Scientist: The target is a bacterial nucleotidyltransferase substrate binding protein of the HI0074 family: MLDLRSLKKALEALKIAFEIYDQNLLPDHSPEKIVLRDGVIQRFEFTFELSWKTLKRYLEEYGLEKVDSLNNRDLFRIGFEQGLLDDPEVWFHYLKMRNQSSHVYDDAKATIVFASARNFQQDAQYLIERLEAKIQ

The starting binder is a nanobody: DVQLVESGGGLVQAGGSLGLSCAASGTIAKVNSMGWYRQAPGKQREMVATSFSSGKTIYADSAKGRFTISRDNAKNTVYLQMNSLKPEDTAVYYCNYEEYSRSSSGKEYWGQGTQVTVSS

Here is the predicted structure of the unmutated complex.
Amino acid sequence: MLDLRSLKKALEALKIAFEIYDQNLLPDHSPEKIVLRDGVIQRFEFTFELSWKTLKRYLEEYGLEKVDSLNNRDLFRIGFEQGLLDDPEVWFHYLKMRNQSSHVYDDAKATIVFASARNFQQDAQYLIERLEAKIQ
Amino acid sequence: DVQLVESGGGLVQAGGSLGLSCAASGTIAKVNSMGWYRQAPGKQREMVATSFSSGKTIYADSAKGRFTISRDNAKNTVYLQMNSLKPEDTAVYYCNYEEYSRSSSGKEYWGQGTQVTVSS
Repeated sequence: MLDLRSLKKALEALKIAFEIYDQNLLPDHSPEKIVLRDGVIQRFEFTFELSWKTLKRYLEEYGLEKVDSLNNRDLFRIGFEQGLLDDPEVWFHYLKMRNQSSHVYDDAKATIVFASARNFQQDAQYLIERLEAKIQ
Repeated sequence: DVQLVESGGGLVQAGGSLGLSCAASGTIAKVNSMGWYRQAPGKQREMVATSFSSGKTIYADSAKGRFTISRDNAKNTVYLQMNSLKPEDTAVYYCNYEEYSRSSSGKEYWGQGTQVTVSS
């Protein structure tokens, strides 16, 4: 029952957003570049949400863990223990960045979130590959 | 209560290198991460590099390939080796320490900052 198609599409959309941002040669403070940055942040937020919800659904459906009332750190720790995440502490960092992404109009916070979103792409790809291996 | 003391800042010519260090002291709880941020005059503070207790590191694009973060857990000290420095790297560099927490409420601490100036 676990469907990875939406998560894969979200990650691809995030990768494309970074490609578009990186190809734009305007200064980072220009209004056009800021709009692109905010678009990247939005795609990071959506992809991150799908990532942890998919992980939680996997743990619920495959009966591997009791997930009744997991906090965020326990979810990521269990995901690591099950071989699905590379590093649970980095995933908690991404949760903090996702929580800060609602402040994209605060340029300082947006810049920090953007830097983390770039590193997130590798970890999201790892999660997808591990989930594919587990459900086969 | 945790205190962070940065050292190693200074003036260096473009293309040069500097090593920063930051020692945490006081009542040290379990570490989640230690890292380096910087703020240039008139600009926003940005992340440079973060080292997690697991050993994983993340870098800002501007630092990747030139800067290396490392830690000595026995000394509660984080280092930033900065190579191939550019005038754009001129900033106050701040050490950040985040305590481990089972919840999202782990406390953060910041150092006073150390000035790095890269001349052309």

With residues numbered sequentially along each chain, how does it sit?

Colleague: All structures and binding effects here are computed, and none of these nanobodies has been made or assayed. In CDR2, Phe52 rests against target Glu89, Val90 and His93, Ser54 hydrogen-bonds to target Asp87, and Lys56 pairs with target Asp86 and Asp123. In CDR3, Glu98 and Glu108 form salt bridges with target Lys96. CDR1 reaches target Arg73, and framework Asp61 pairs with target Arg118.

Scientist: With that as the baseline, what do Phe52His, Glu98Tyr and Ser101Pro do together?

Colleague: The candidate scores far below the baseline. It has no reliable pose, so only the old contacts offer clues. Histidine is more polar than Phe52, tyrosine cannot keep the salt bridge to target Lys96, and proline constrains a backbone that hydrogen-bonds to target Arg73. Any of these could matter.

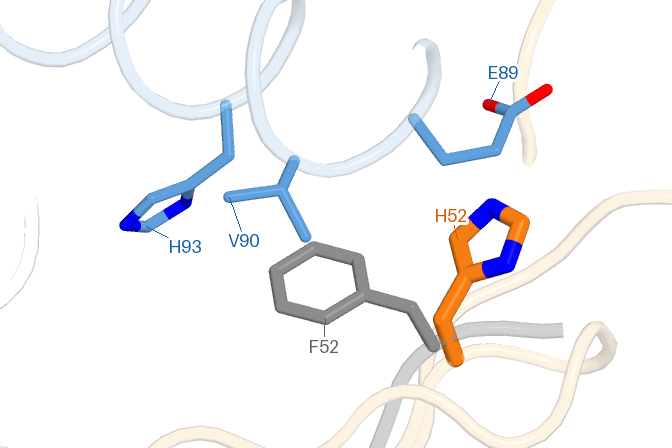
Phe52His laid onto the earlier pose, with the old side chain gray, the new one orange, and target Glu89, Val90 and His93 blue. Only one of the repeated predictions is pictured each time, with dashes for its possible hydrogen bonds; the discussion ignores those that don't recur across predictions.

Scientist: What about Asn32Asp in CDR1 with Glu98Arg?

Colleague: Predicted binding is sharply reduced, and the binder cannot be placed with confidence. Asn32 originally hydrogen-bonds to target Arg73. Reversing the charge at binder position 98 may repel target Lys96, though neither swap is seen alone.

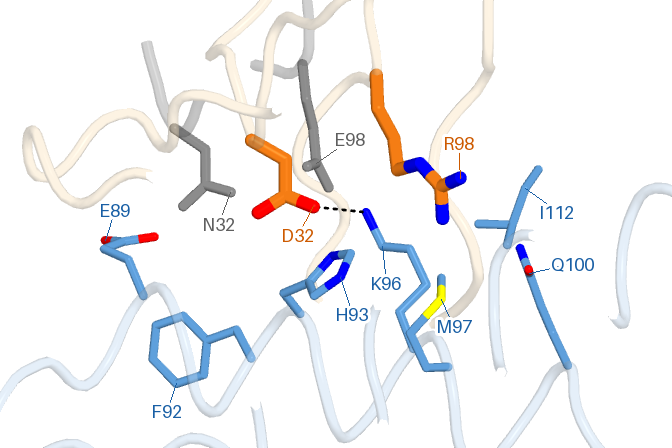
Asn32Asp and Glu98Arg, with target residues including Glu89, Phe92, His93 and Lys96.

Scientist: And Lys56Phe alone?

Colleague: The predicted effect is strongly negative. Lys56 has its salt bridges and also lies against target Asp87 and Val90, while the phenylalanine version finds no dependable pose. A bulky, nonpolar ring probably suits this acidic patch poorly.

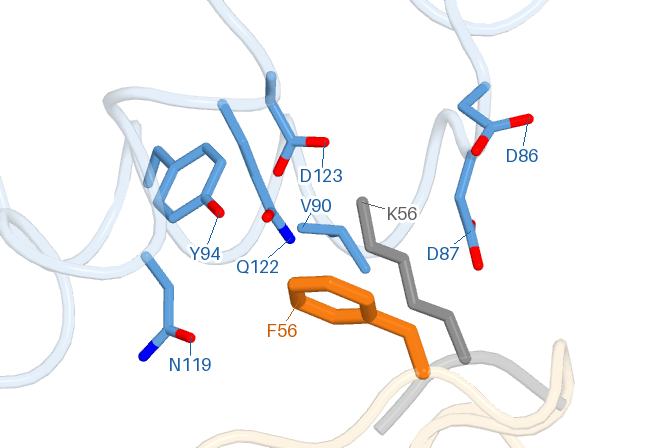
Lys56Phe, with target residues including Asp86, Asp87, Val90 and Asp123.

Scientist: How does Lys56Ser fare with Arg102Glu in CDR3?

Colleague: It scores above the baseline and takes its place. Ser56 trades the salt bridges for a hydrogen bond to target Asp87, so a positive charge appears dispensable there. Glu102 turns a salt bridge with target Asp74 into a close approach of like charges. That looks unfavorable, and the contacts do not readily explain the gain.

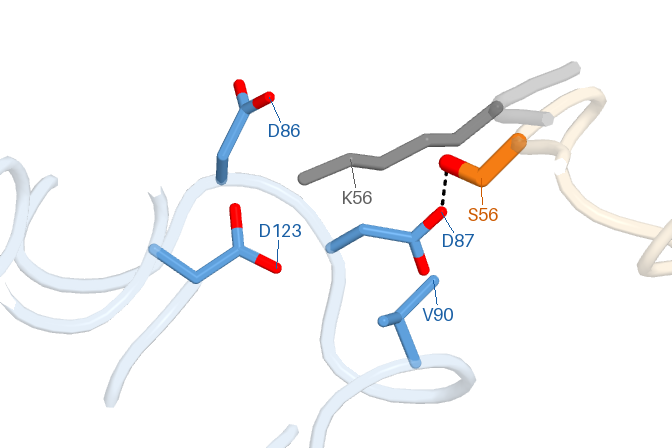
Lys56Ser, with target Asp86, Asp87, Val90 and Asp123.

Scientist: What does Ser101Thr do on that background?

Colleague: It is predicted to improve binding and is carried forward. Ser101's backbone hydrogen bond to target Arg73 gives way to a glancing contact, and binder Asn32 loses its bond to the same arginine. Meanwhile, target Glu89 gains packing from binder Val31 and backbone hydrogen bonds from Ser53 and Ser54. The benefit may be indirect, with the branched threonine helping the loops settle around Glu89.

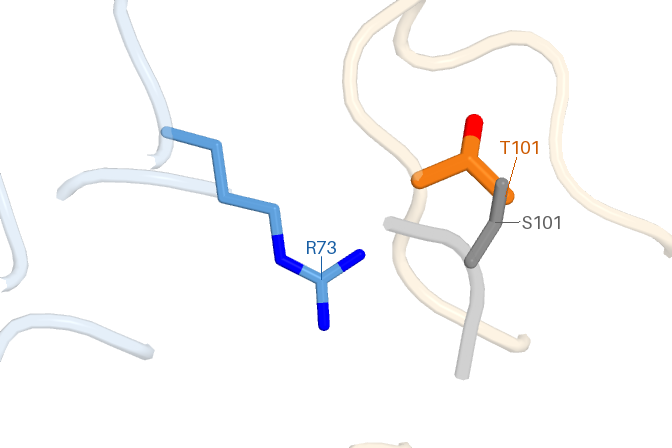
Ser101Thr, with target Arg73.

Scientist: Suppose the swaps are Ser54Asn and Tyr100Trp.

Colleague: That candidate is expected to be a much weaker binder. In the baseline, Ser54 hydrogen-bonds to target Asp87 and Glu89, and CDR3's Tyr100 leans on target Phe92. Both replacements are larger, so crowding is plausible, but there is no trustworthy pose to confirm it.

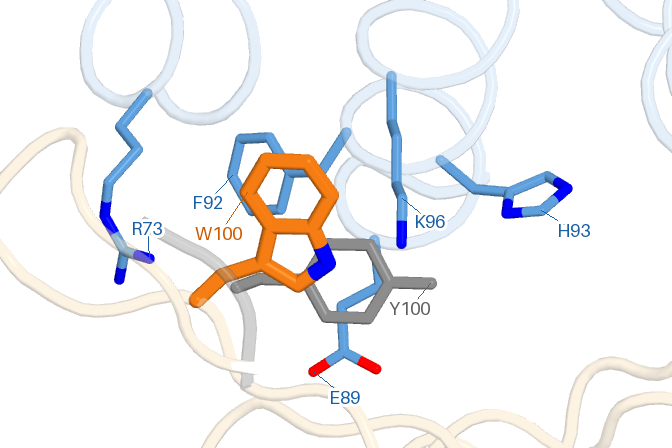
Tyr100Trp, with target Arg73, Glu89, Phe92, His93 and Lys96.

Scientist: And Ser53Asn with Tyr100Ala?

Colleague: Predicted binding is reduced, so the baseline stays. Asn53 loses serine's hydrogen bonds to target Glu89. Ala100 has no ring to set against target Phe92 and only grazes target Arg73. Binder Asp61 also comes near the like-charged target Asp22. Each change could contribute.

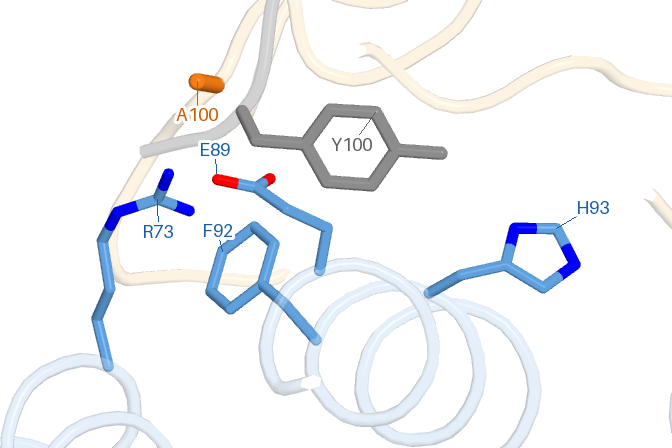
Tyr100Ala, with target Arg73, Glu89, Phe92 and His93.

Scientist: What happens with Glu98Leu and Ser103Asp, both in CDR3?

Colleague: The predicted effect is positive, making this the new baseline. Leu98 gives up the salt bridge and only brushes target His93, Lys96 and Met97, while position 103 has no lasting contact before or after. The pose shifts, however. Binder Tyr100 now hydrogen-bonds to target His93 and lies against Lys96, and binder Gly106 bonds to that lysine through its backbone. These contacts may outweigh the lost charge pair.

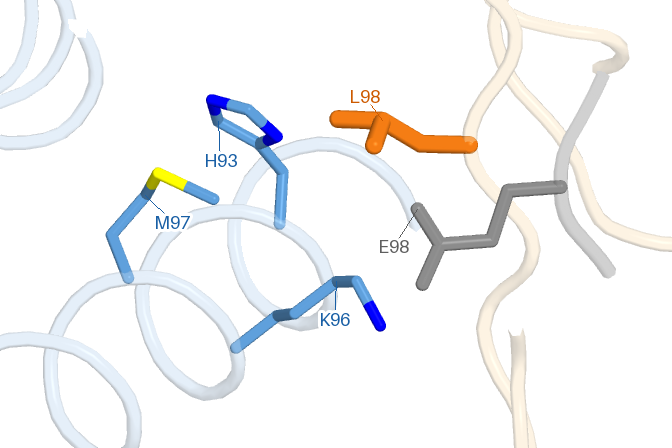
Glu98Leu, with target His93, Lys96 and Met97.

Scientist: How about Ser54Phe with Ser104Asn?

Colleague: This pair is predicted to impair binding severely. The nanobody takes a different pose, with Phe54 against target His93, Ser116 and Asn119 in place of serine's bonds to Asp87 and Glu89. In CDR3, position 104 exchanges a faint contact with target Asn99 for a hydrogen bond to Lys96. The new contacts apparently cannot replace the old CDR2 arrangement.

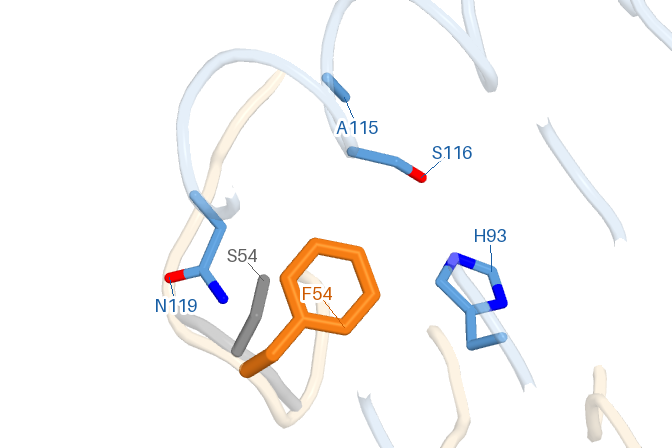
Ser54Phe, with the old binder laid onto the new pose beside target His93, Ala115, Ser116 and Asn119.

Scientist: And Ser104Gly by itself?

Colleague: Predicted binding is essentially unchanged, and serine stays. Glycine makes a backbone hydrogen bond to target Asn99, which serine only skims. Added loop flexibility might offset that bond.

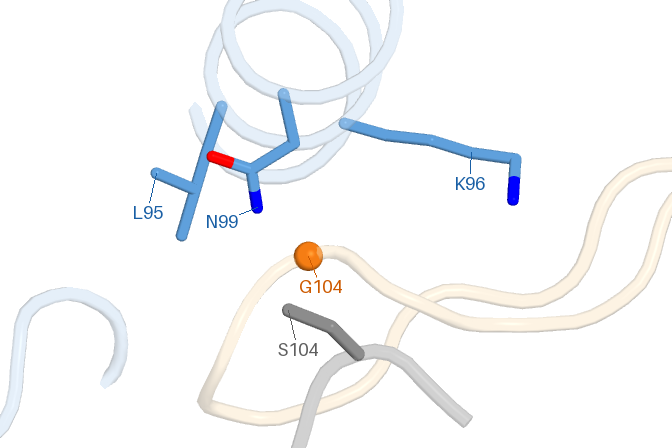
Ser104Gly, with the old binder laid onto the new pose beside target Leu95, Lys96 and Asn99.

Scientist: What do Phe52Glu and Ser104Arg give?

Colleague: A candidate that scores far below the baseline, with no credible pose. Glutamate removes the ring lying against target Glu89, Val90 and His93, and would bring negative charge near Glu89. That seems likelier to hurt than losing Ser104's light contact with target Asn99, but the bulky arginine could also interfere.

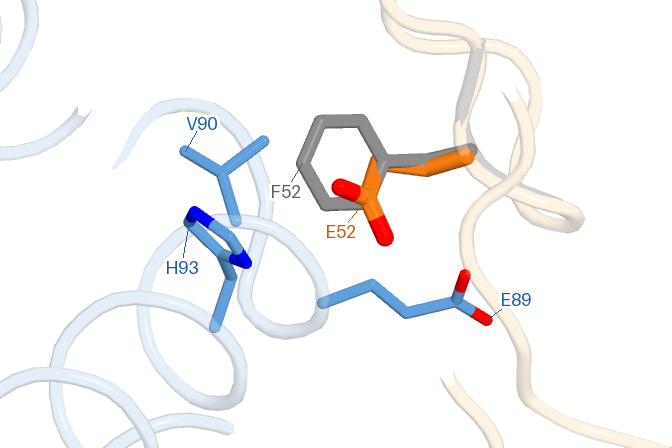
Phe52Glu laid onto the earlier pose, with target Glu89, Val90 and His93.

Scientist: What about Ser54Asn paired with Leu98Gln?

Colleague: Predicted binding is greatly reduced. Yet Asn54 keeps serine's contacts with target Asp87 and Glu89. Gln98 hydrogen-bonds to and rests against target Lys96, which leucine hardly reaches, and binder Glu99 adds a backbone bond to that lysine. The contacts do not explain this result.

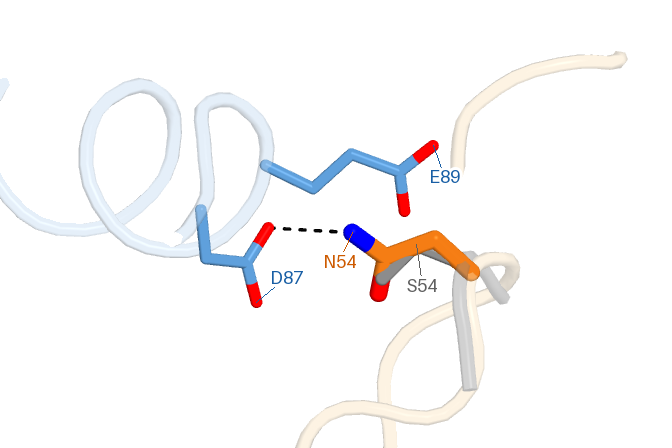
Ser54Asn, with target Asp87 and Glu89.

Scientist: And Ser54Pro alone?

Colleague: It is expected to be a far weaker binder, and its placement is uncertain. Proline has neither serine's hydroxyl nor a backbone amide hydrogen, and it restricts the loop's shape. It probably cannot sustain the hydrogen bonds to target Asp87 and Glu89.

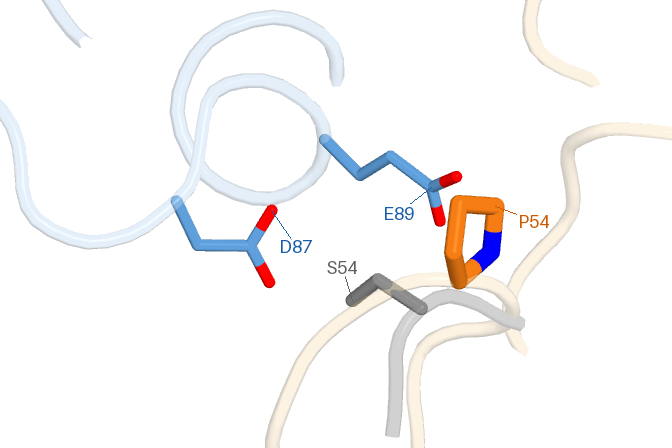
Ser54Pro laid onto the earlier pose, with target Asp87 and Glu89.

Scientist: How do Tyr59Lys, Leu98Thr and Lys107Ile fare together?

Colleague: Predicted binding is improved, and all three join the baseline. In CDR2, Lys59 makes a backbone hydrogen bond to target Asn119, which tyrosine only grazes. Thr98 sits against target Lys96 more fully than leucine, while position 107 in CDR3 loses its faint contact there. Binder Gln44, Ile58 and Asp61 gain packing with target Ala108, His93 and Arg118, respectively. In exchange, binder Glu102 and Trp110 lose packing with target Arg73 and Ile112, and Gly106 loses its bond to target Lys96. The overall fit may be better, but no single swap can take the credit.

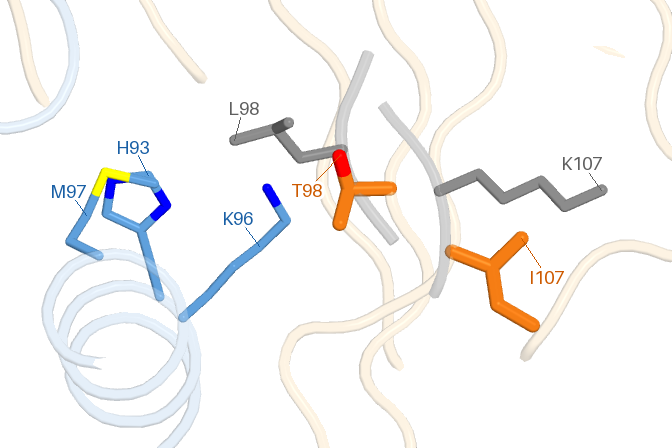
Leu98Thr and Lys107Ile, with target His93, Lys96 and Met97.

Scientist: What does Glu102Asn do?

Colleague: It scores about level with the baseline and is not kept. Glu102 rests against target Asn71, whereas the shorter, neutral asparagine only brushes Asn71 and Arg73. Neither that packing nor the charge seems to count for much.

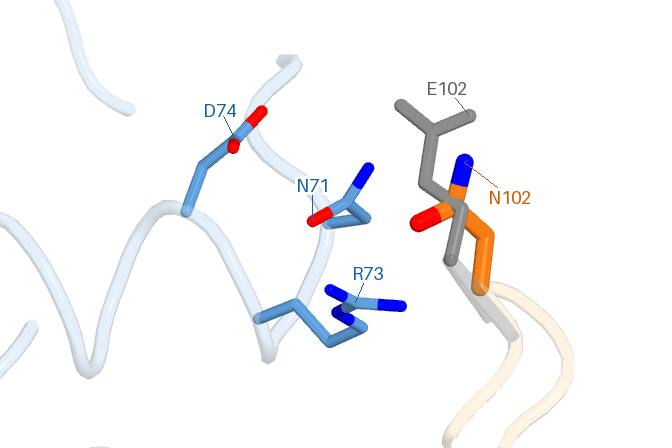
Glu102Asn, with target Asn71, Arg73 and Asp74.

Scientist: And Glu102Asp with Ser105Asn?

Colleague: The predicted effect is roughly neutral, so the baseline holds. Asp102 likewise trades the packing for slight contact with target Asn71 and Arg73. Ser105 skims target Lys96, and Asn105 skims both Lys96 and Asn99. These CDR3 positions appear peripheral.

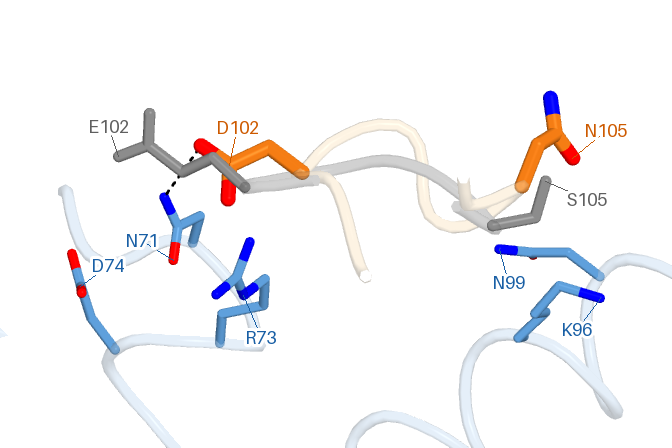
Glu102Asp and Ser105Asn, with target Asn71, Arg73, Asp74, Lys96 and Asn99.

Scientist: Which design comes out best overall?

Colleague: The one carrying Lys56Ser, Tyr59Lys, Glu98Thr, Ser101Thr, Arg102Glu, Ser103Asp and Lys107Ile. It scores far above the start, and its interface is predicted with confidence.

Its sequence is: DVQLVESGGGLVQAGGSLGLSCAASGTIAKVNSMGWYRQAPGKQREMVATSFSSGSTIKADSAKGRFTISRDNAKNTVYLQMNSLKPEDTAVYYCNYTEYTEDSSGIEYWGQGTQVTVSS

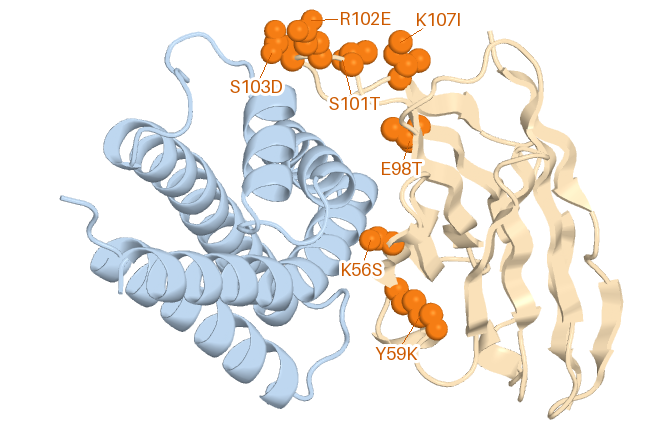
The final complex, with the target pale blue, the binder pale orange, and side chains that differ from the start as orange spheres.

Scientist: So what does this target want from a binder?

Colleague: In CDR2, the predictions favor small hydrogen-bonding residues, Ser53, Ser54 and Ser56, facing target Asp87 and Glu89. Beside them, the nonpolar Phe52 and Ile58 cover the helix around target His93. In CDR3, they favor Tyr100 against target Phe92, His93 and Lys96, with threonine at 101. Binder Glu108 supplies a salt bridge to target Lys96, and position 98 can be uncharged: leucine and threonine appear in improved candidates, while tyrosine, arginine and glutamine appear in much poorer ones, always with other swaps. Framework Tyr37, Gln44, Met47 and Asp61 extend the interface along the target helix from Asp107 to Arg118, though their alternatives are unexplored.

The clearest predicted things to avoid in the binder are proline at 54 and phenylalanine at 56. Combined swaps also argue against enlarging Ser53 or Ser54, making Phe52 polar, or replacing Tyr100 with alanine or tryptophan. Positions 102, 104 and 105 tolerate modest changes. Across these candidates, the predictions favor preserving the fit around target Glu89 and His93, even when some salt bridges are lost.